# Replacements in a minibinder against immunity protein Imm1

The target was immunity protein Imm1 from Streptosporangiaceae.

Target sequence: MVSVETLMLRVGTDNRWSYRHAMSQQRRGESPDAAARRVSGVTAADEDTVVHSTSWRYEPDGKVVLTYAVCPDPAPWLPAVEVPVLEIARGEAPATPSPDHIALANVVAHAVRHLAFLMAEDPVVARALARHPGLAPALEPTGAPA

Starting binder: SNNVYFFKYLLKYYKKTMSPEEFKEFLEKIKKALIDILKNLDDEDYEPTKEMFRKQLEMVEEFLQ

Modelled complex:
Amino acid sequence: MVSVETLMLRVGTDNRWSYRHAMSQQRRGESPDAAARRVSGVTAADEDTVVHSTSWRYEPDGKVVLTYAVCPDPAPWLPAVEVPVLEIARGEAPATPSPDHIALANVVAHAVRHLAFLMAEDPVVARALARHPGLAPALEPTGAPA
Amino acid sequence: SNNVYFFKYLLKYYKKTMSPEEFKEFLEKIKKALIDILKNLDDEDYEPTKEMFRKQLEMVEEFLQ
Repeated sequence: MVSVETLMLRVGTDNRWSYRHAMSQQRRGESPDAAARRVSGVTAADEDTVVHSTSWRYEPDGKVVLTYAVCPDPAPWLPAVEVPVLEIARGEAPATPSPDHIALANVVAHAVRHLAFLMAEDPVVARALARHPGLAPALEPTGAPA
Repeated sequence: SNNVYFFKYLLKYYKKTMSPEEFKEFLEKIKKALIDILKNLDDEDYEPTKEMFRKQLEMVEEFLQ
């Protein structure tokens, strides 16, 4: 069984990230990408929102969770959870069997780093992110070890 | 897709920051999980997801060589 977890990301004027979280099972005949769009509420007509897989976890009961970044948040009027930006530390993995705000913050930090990587490597993602003021500057320090 | 490239980036990062023994143990855990996932996702509707996992398994096996 596959569940799709979506992180709807936004960044404030103080360069702090926040997110909304949603999860649902992948439906029969539905691709994981289509499930992520459905769960996060991104329409097919929305060409400016990045919807991209970032990580996965395998739970002891055999459940697979696919995590997607959705950026910018398609519903910015809804309340979001603020989280500090974390660097990926040695031995830290996104996804734990018993998530708390720290474990979820690591999944979010990983998703933000993945978006920064994509901005540098994928011209389509870079163009989409550039249409939203504040996103590219917020990602540049995260993705630039080189 | 770009997931394959980012996964490779993460494996290179962990190779630099872990001891060789810790990295090998980490890779063996990931390999076991990927094999189990591929066995248990036997529904045709999961084929795009299975293909992503097959590519990640190939990378893990390359790093274990």

All structures and outcomes here are computed predictions, and none was tested by experiment.

## Y14N + A33S + I37R + F53D

Binder Ala33, Ile37 and Phe53 all lay against target Trp56, while Tyr14 only grazed the target. The predicted verdict on this mutant was strongly destabilizing for binding. No reliable pose emerged. Putting polar and charged groups on a nonpolar face was the likely problem, though no replacement could be singled out.

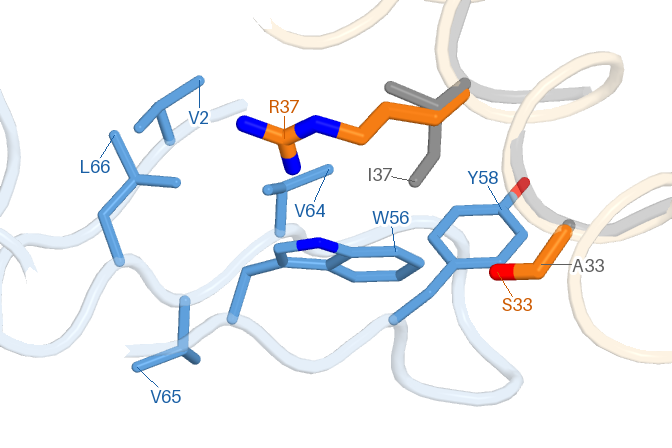
I37R and A33S on the earlier pose near target Trp56, Tyr58 and Val64, with old side chains gray, new ones orange and target residues blue. Throughout, dashed lines are the polar contacts of just the one model drawn; some don't hold up in repeat predictions, and the text doesn't count them.

## I37R

Ile37, in the binder's second helix, rested against target Trp56, Tyr58 and Val64. The predicted call for I37R alone was greatly reduced binding. Again the model could not settle on a placement. This hydrophobic patch probably could not accommodate a long, charged side chain, which may also have been enough to undo the previous mutant.

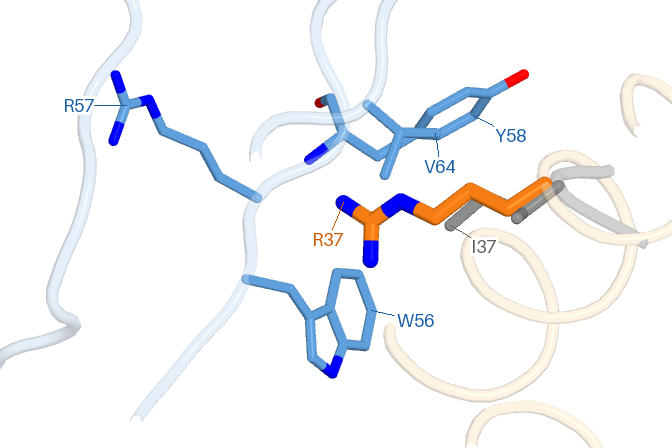
I37R on the earlier pose, beside target Trp56, Tyr58 and Val64.

## F6M + Y13L + Y46K + M52L

Binder Phe6 met target His110, His114 and Phe117, and Tyr46 met target Val2 and Gln26. Met52 brushed target Leu66, and Tyr13 had no lasting partner. According to the prediction, this mutant was worse at holding the target. Met6 lost His110, Lys46 lost Gln26, and binder Thr49 left Leu66. Giving up aromatic surface plausibly contributed.

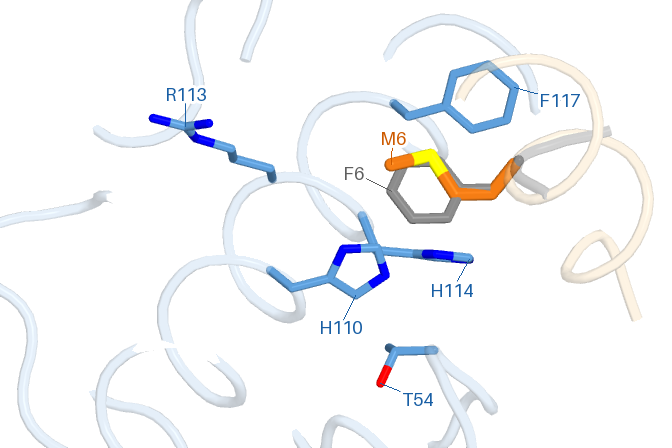
F6M with target His110, His114 and Phe117.

## Y5F + Y13V + M18I + D36W

Binder Tyr5 lay against target Phe117 and Asp36 against target Tyr58, while Tyr13 and Met18 made no regular contact. The computed verdict was destabilizing for binding. Trp36 reached target Tyr58 and Gly62, but the pose shifted, Phe5 lost Phe117, and hydrogen bonds from binder Asn2 and Asn40 disappeared. The bulky tryptophan may have displaced the binder, but it was not tried alone.

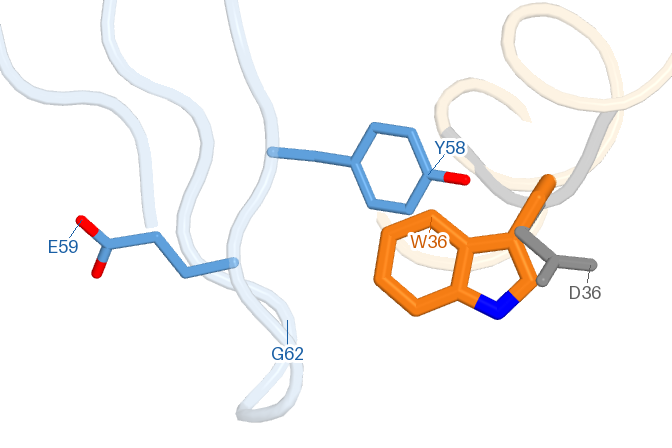
D36W with target Tyr58, Glu59 and Gly62.

## D45Q

Asp45, in the binder's third helix, leaned on target Arg28. The predicted call was essentially no effect on binding, so Asp45 stayed. Gln45 only skimmed the target loop from Gln26 to Gly29, suggesting that the negative charge contributed little here.

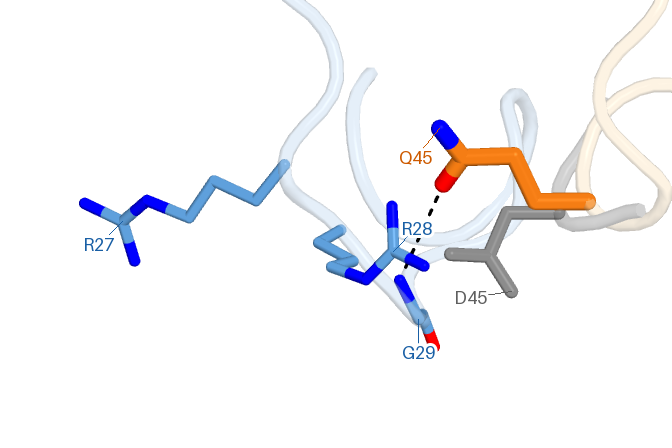
D45Q with target Arg27, Arg28 and Gly29.

## N2M

Asn2, in the binder's opening loop, touched target Leu118 and hydrogen-bonded to target Asp122. The prediction was that N2M made the binder better at holding the target, and it became the running best. Met2 lay against target Thr54 and made a backbone hydrogen bond to target Ser53. A flexible nonpolar side chain apparently helped seat the loop along this strand.

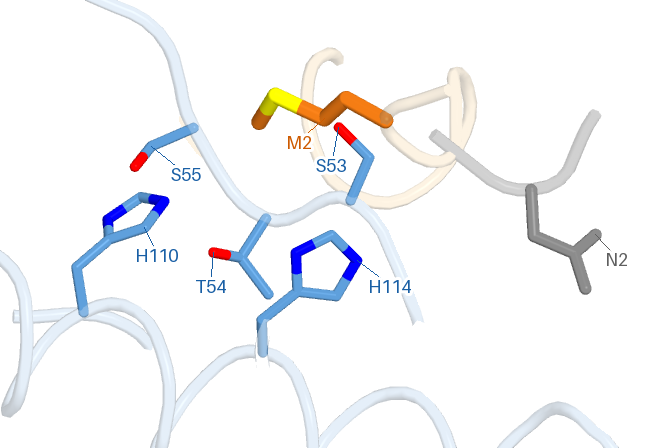
N2M with target Ser53, Thr54 and His114, the old binder laid onto the new pose.

## A33T

In the running best, Ala33 sat against target Trp56 and Tyr58. The modelled verdict was neutral for binding, and Ala33 stayed. Thr33 kept the same partners, so there seemed to be room for a slightly larger side chain but no reward for it.

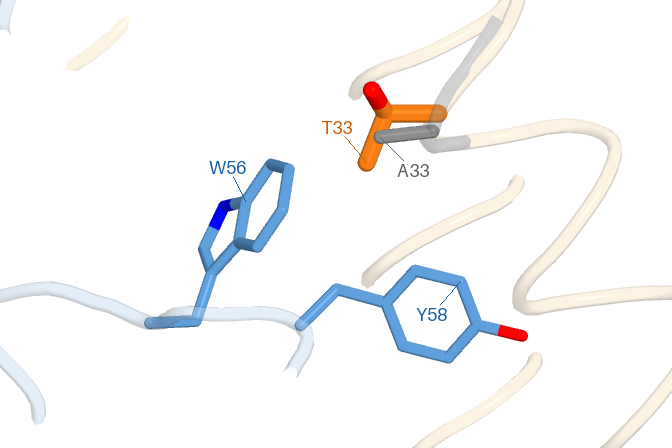
A33T with target Trp56 and Tyr58.

## L34M

Leu34, in the binder's second helix, contacted target Trp56. The predicted call was enhanced binding, and L34M joined N2M in the running best. Met34 had the same partner, while binder Tyr9 lost target Pro145. The contacts did not explain the gain, though unbranched methionine may have fitted the indole ring more closely.

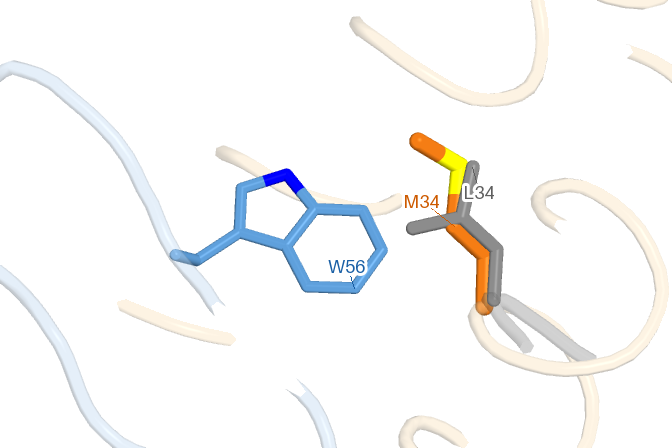
L34M with target Trp56.

## I37V

Binder Ile37 still spanned target Trp56, Tyr58 and Val64. According to the prediction, I37V left the binder worse at holding the target. Val37 no longer reached Trp56, and binder Asp36 lost its hydrogen bond to Tyr58. Together with I37R, this suggested that the site needed both nonpolar character and isoleucine's reach.

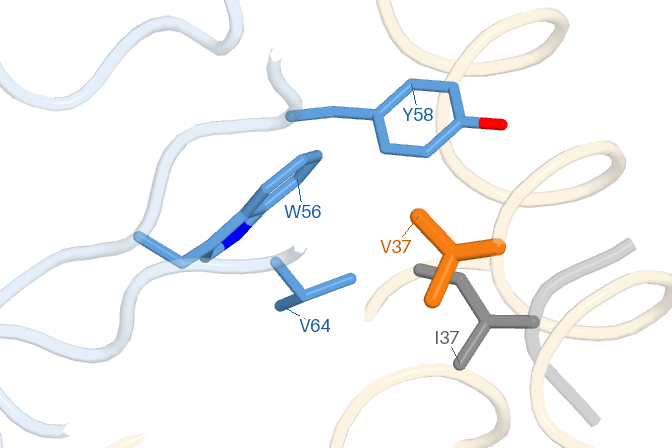
I37V with target Trp56, Tyr58 and Val64.

## Y13R

Tyr13, in the binder's first helix, now touched Ala146 at the target's C-terminus. The computed verdict was neutral for binding, and Tyr13 stayed. Arg13 found no consistent partner, so the Ala146 contact was probably worth little.

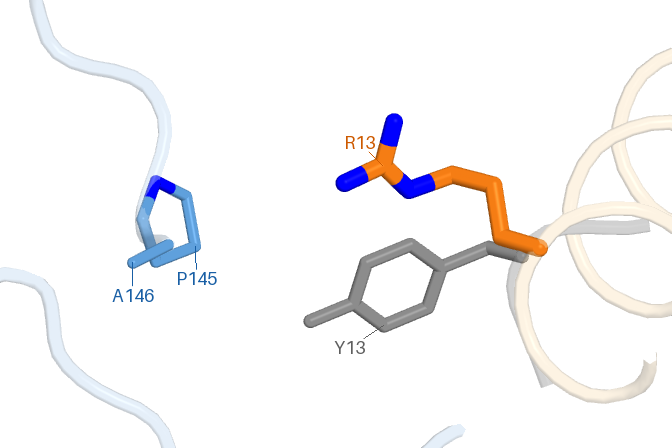
Y13R with target Pro145 and Ala146.

## Y9S + M34Y + D43F + T49V

Binder Tyr9, Met34 and Thr49 contacted target Phe117, Trp56 and Leu66, respectively, and Asp43 grazed target Arg28. The predicted call was sharply reduced binding. The mutant had no dependable pose. Tyr34 might have crowded Trp56, but the combined replacements left the cause open.

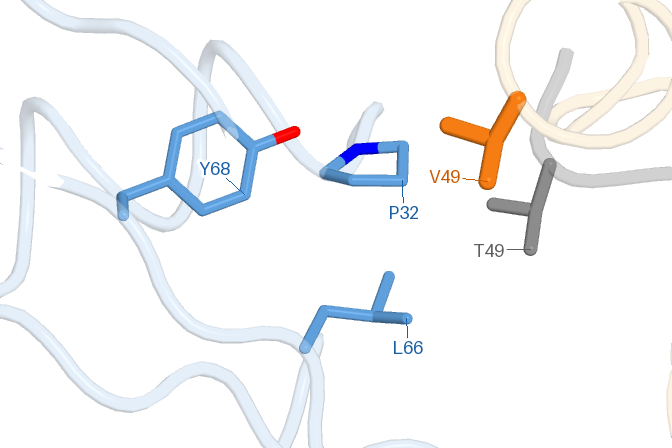
T49V with target Pro32, Leu66 and Tyr68.

## Y5L + F6M + I30K + F53K

Binder Tyr5 and Phe6 shared target Phe117, with Phe6 also reaching His110, Arg113 and His114. Binder Phe53 covered target Trp56 and Val64, and Ile30 brushed Trp56. The prediction made this mutant far worse at holding the target. Its placement was unresolved. Removing aromatic rings from both patches while adding lysines near Trp56 was a plausible cause.

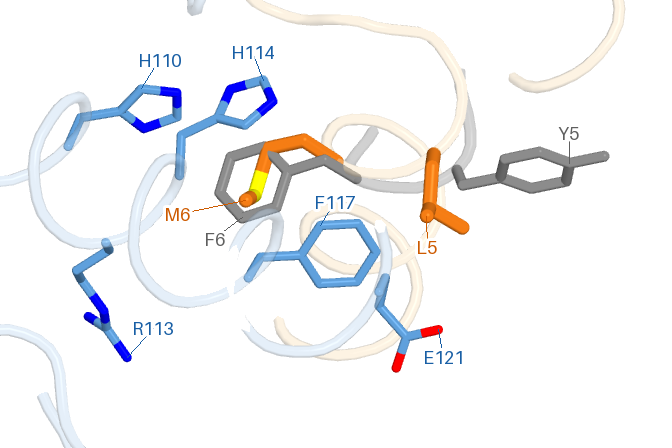
F6M and Y5L on the earlier pose, near target His110, His114 and Phe117.

## N3S

Asn3, in the binder's opening loop, only lightly touched target His52, Ser53 and His114. The predicted verdict was strongly destabilizing for binding. The pose shifted, with Ser3 hydrogen-bonding to target Asp33 and touching target Tyr68. Binder Tyr5 lost Phe117, and Phe6 lost His110 and Arg113. The new bonds apparently did not repay pulling the first helix off its partners.

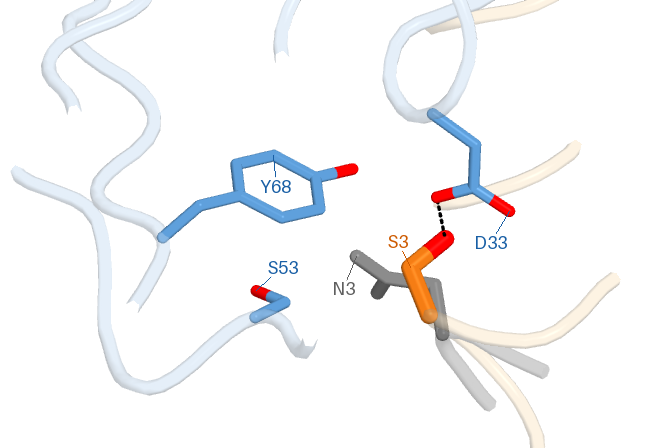
N3S with target Asp33, Ser53 and Tyr68, the old binder laid onto the new pose.

## Y13Q

Binder Tyr13 still rested on target Ala146. The predicted call was no real change in binding, and the running best stood. Gln13 grazed target Arg113, and binder Tyr5 lost target Phe117. Like Y13R, this pointed to a tolerant position.

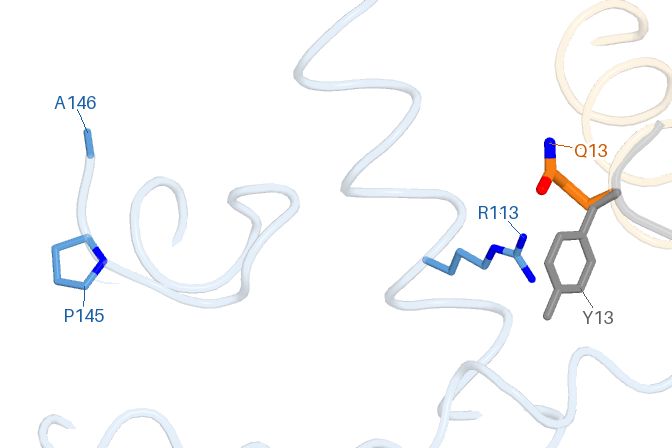
Y13Q with target Arg113, Pro145 and Ala146.

## Y9N + L10E + K12R + P48E

Binder Tyr9 lay against target Phe117 and Leu10 against target His110, while Lys12 and Pro48 had no persistent partners. According to the prediction, this mutant was better at holding the target, and all four replacements entered the running best.

Glu10 hydrogen-bonded to His110 and formed a salt bridge with target Arg113, and binder Met2 gained target His114. Asn9 only brushed Phe117, which binder Tyr5 lost. Arg12 stayed free, and Glu48 sat near the like-charged target Asp33. Matching an acid to a basic patch was an attractive explanation, but L10E was never isolated.

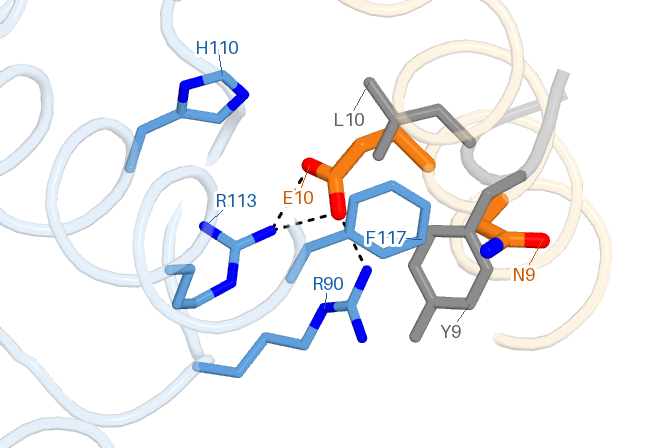
L10E and Y9N with target His110, Arg113 and Phe117.

## Y13R

In the updated running best, Tyr13 lay against target Arg90. The computed verdict was neutral for binding, so Tyr13 remained. Arg13 touched target Gly91 and hydrogen-bonded to its backbone, but also approached target Arg113. The bond and the charge repulsion may have cancelled, or the position may simply have mattered little.

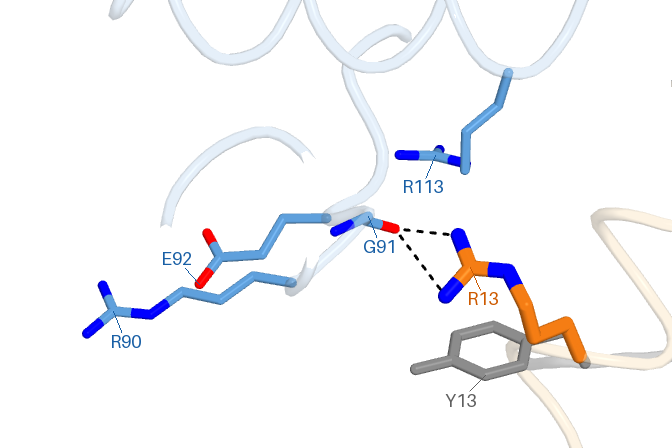
Y13R with target Arg90, Gly91 and Arg113.

## M2F

Binder Met2 contacted target Thr54 and His114. The predicted call was reduced binding. The pose shifted, leaving Phe2 skimming target Trp56, Arg57 and Tyr58. Binder Asp45 gained a salt bridge with target Arg28, but Asn3 lost Leu118 and Phe6 lost His110 and Arg113. A rigid ring probably fitted less well than flexible methionine.

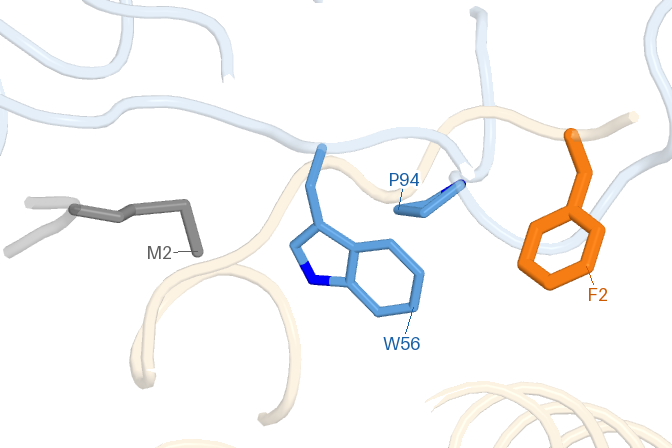
M2F with target Trp56 and Pro94, the old binder laid onto the new pose.

## S1A

Ser1, at the binder's N-terminus, grazed target Asp33, His52 and Ser53. The prediction was that S1A made the binder worse at holding the target. Ala1 touched His52 and made backbone hydrogen bonds to target Asp33, Val51 and Ser53. However, binder Met2 lost Thr54 and His114, and Asn3 lost Leu118. Anchoring the terminus seemed to cost its neighbours more useful contacts.

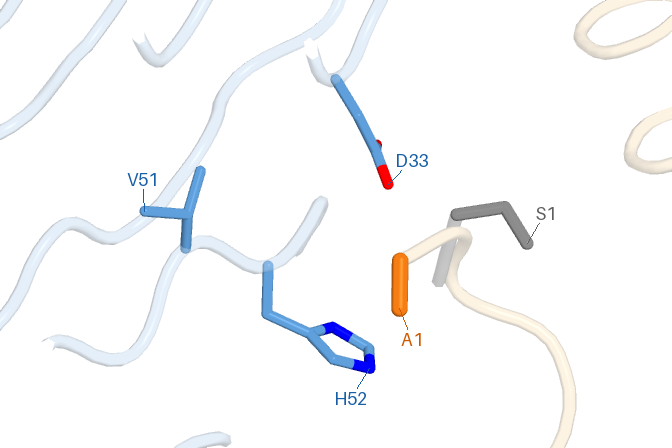
S1A with target Asp33, Val51 and His52.

## M2F + Y13R + D36E + D45G

Binder Met2 touched target Thr54 and His114, and Tyr13 touched target Arg90. Binder Asp36 hydrogen-bonded to target Tyr58, and Asp45 engaged target Gln26, Arg28 and Gly29. The predicted verdict was strongly destabilizing for binding.

Phe2 moved onto target Ser53, Ser55, Trp56 and Leu66, and Arg13 again neared Arg113. Glu36 lost the Tyr58 hydrogen bond, and Gly45 kept only a backbone bond to Gly29. M2F had been unfavorable alone, and these losses, along with glycine's poor helix propensity, may have added to the cost.

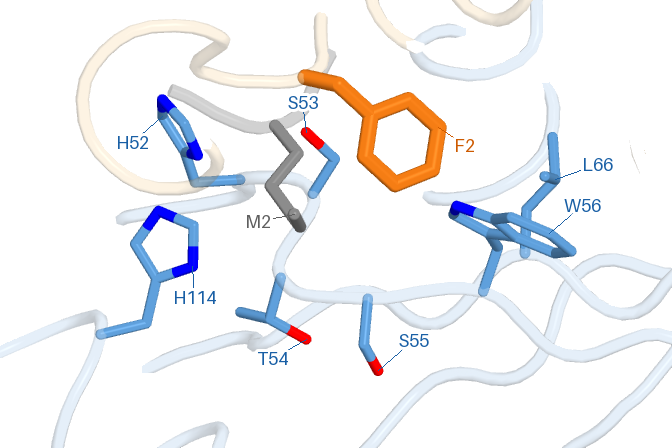
M2F with target Ser53, Ser55, Trp56 and Leu66.

## What Imm1 wants from a binder

The best design carried N2M + Y9N + L10E + K12R + L34M + P48E. It had a confidently modelled interface and was predicted to bind far better than the starting binder.

Final sequence: SMNVYFFKNELRYYKKTMSPEEFKEFLEKIKKAMIDILKNLDDEDYEETKEMFRKQLEMVEEFLQ

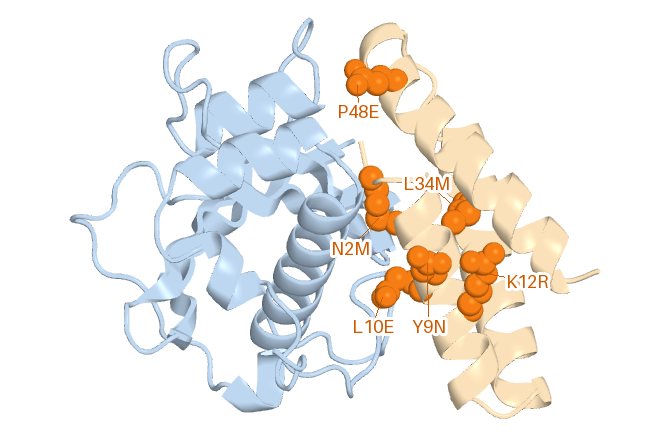
The final complex, with the target pale blue, the binder pale orange and side chains differing from the start as orange spheres.

The predictions favored nonpolar cover over target Trp56, Tyr58 and Val64, supplied by binder Ala33, Met34, Ile37, Leu41 and Phe53. Position 37 preferred isoleucine to a shorter or charged residue, and position 34 preferred methionine to leucine. Binder Asp36, Asn40 and Gln56 edged this patch with hydrogen bonds to the target's Tyr58 and Trp56.

Against the target helix bearing His110, Arg113, His114 and Phe117, the favored design had an aromatic ring at binder position 6 and an acid at position 10, though both were varied only in combinations. In the binder's opening loop, the predictions favored flexible Met2 with Ser1 and Asn3 left in place. Position 13 tolerated arginine or glutamine, position 33 threonine, and position 45 glutamine.

The predictions argued against placing charge on the Trp56 patch, putting phenylalanine at position 2, and gaining N-terminal hydrogen bonds at the expense of existing packing.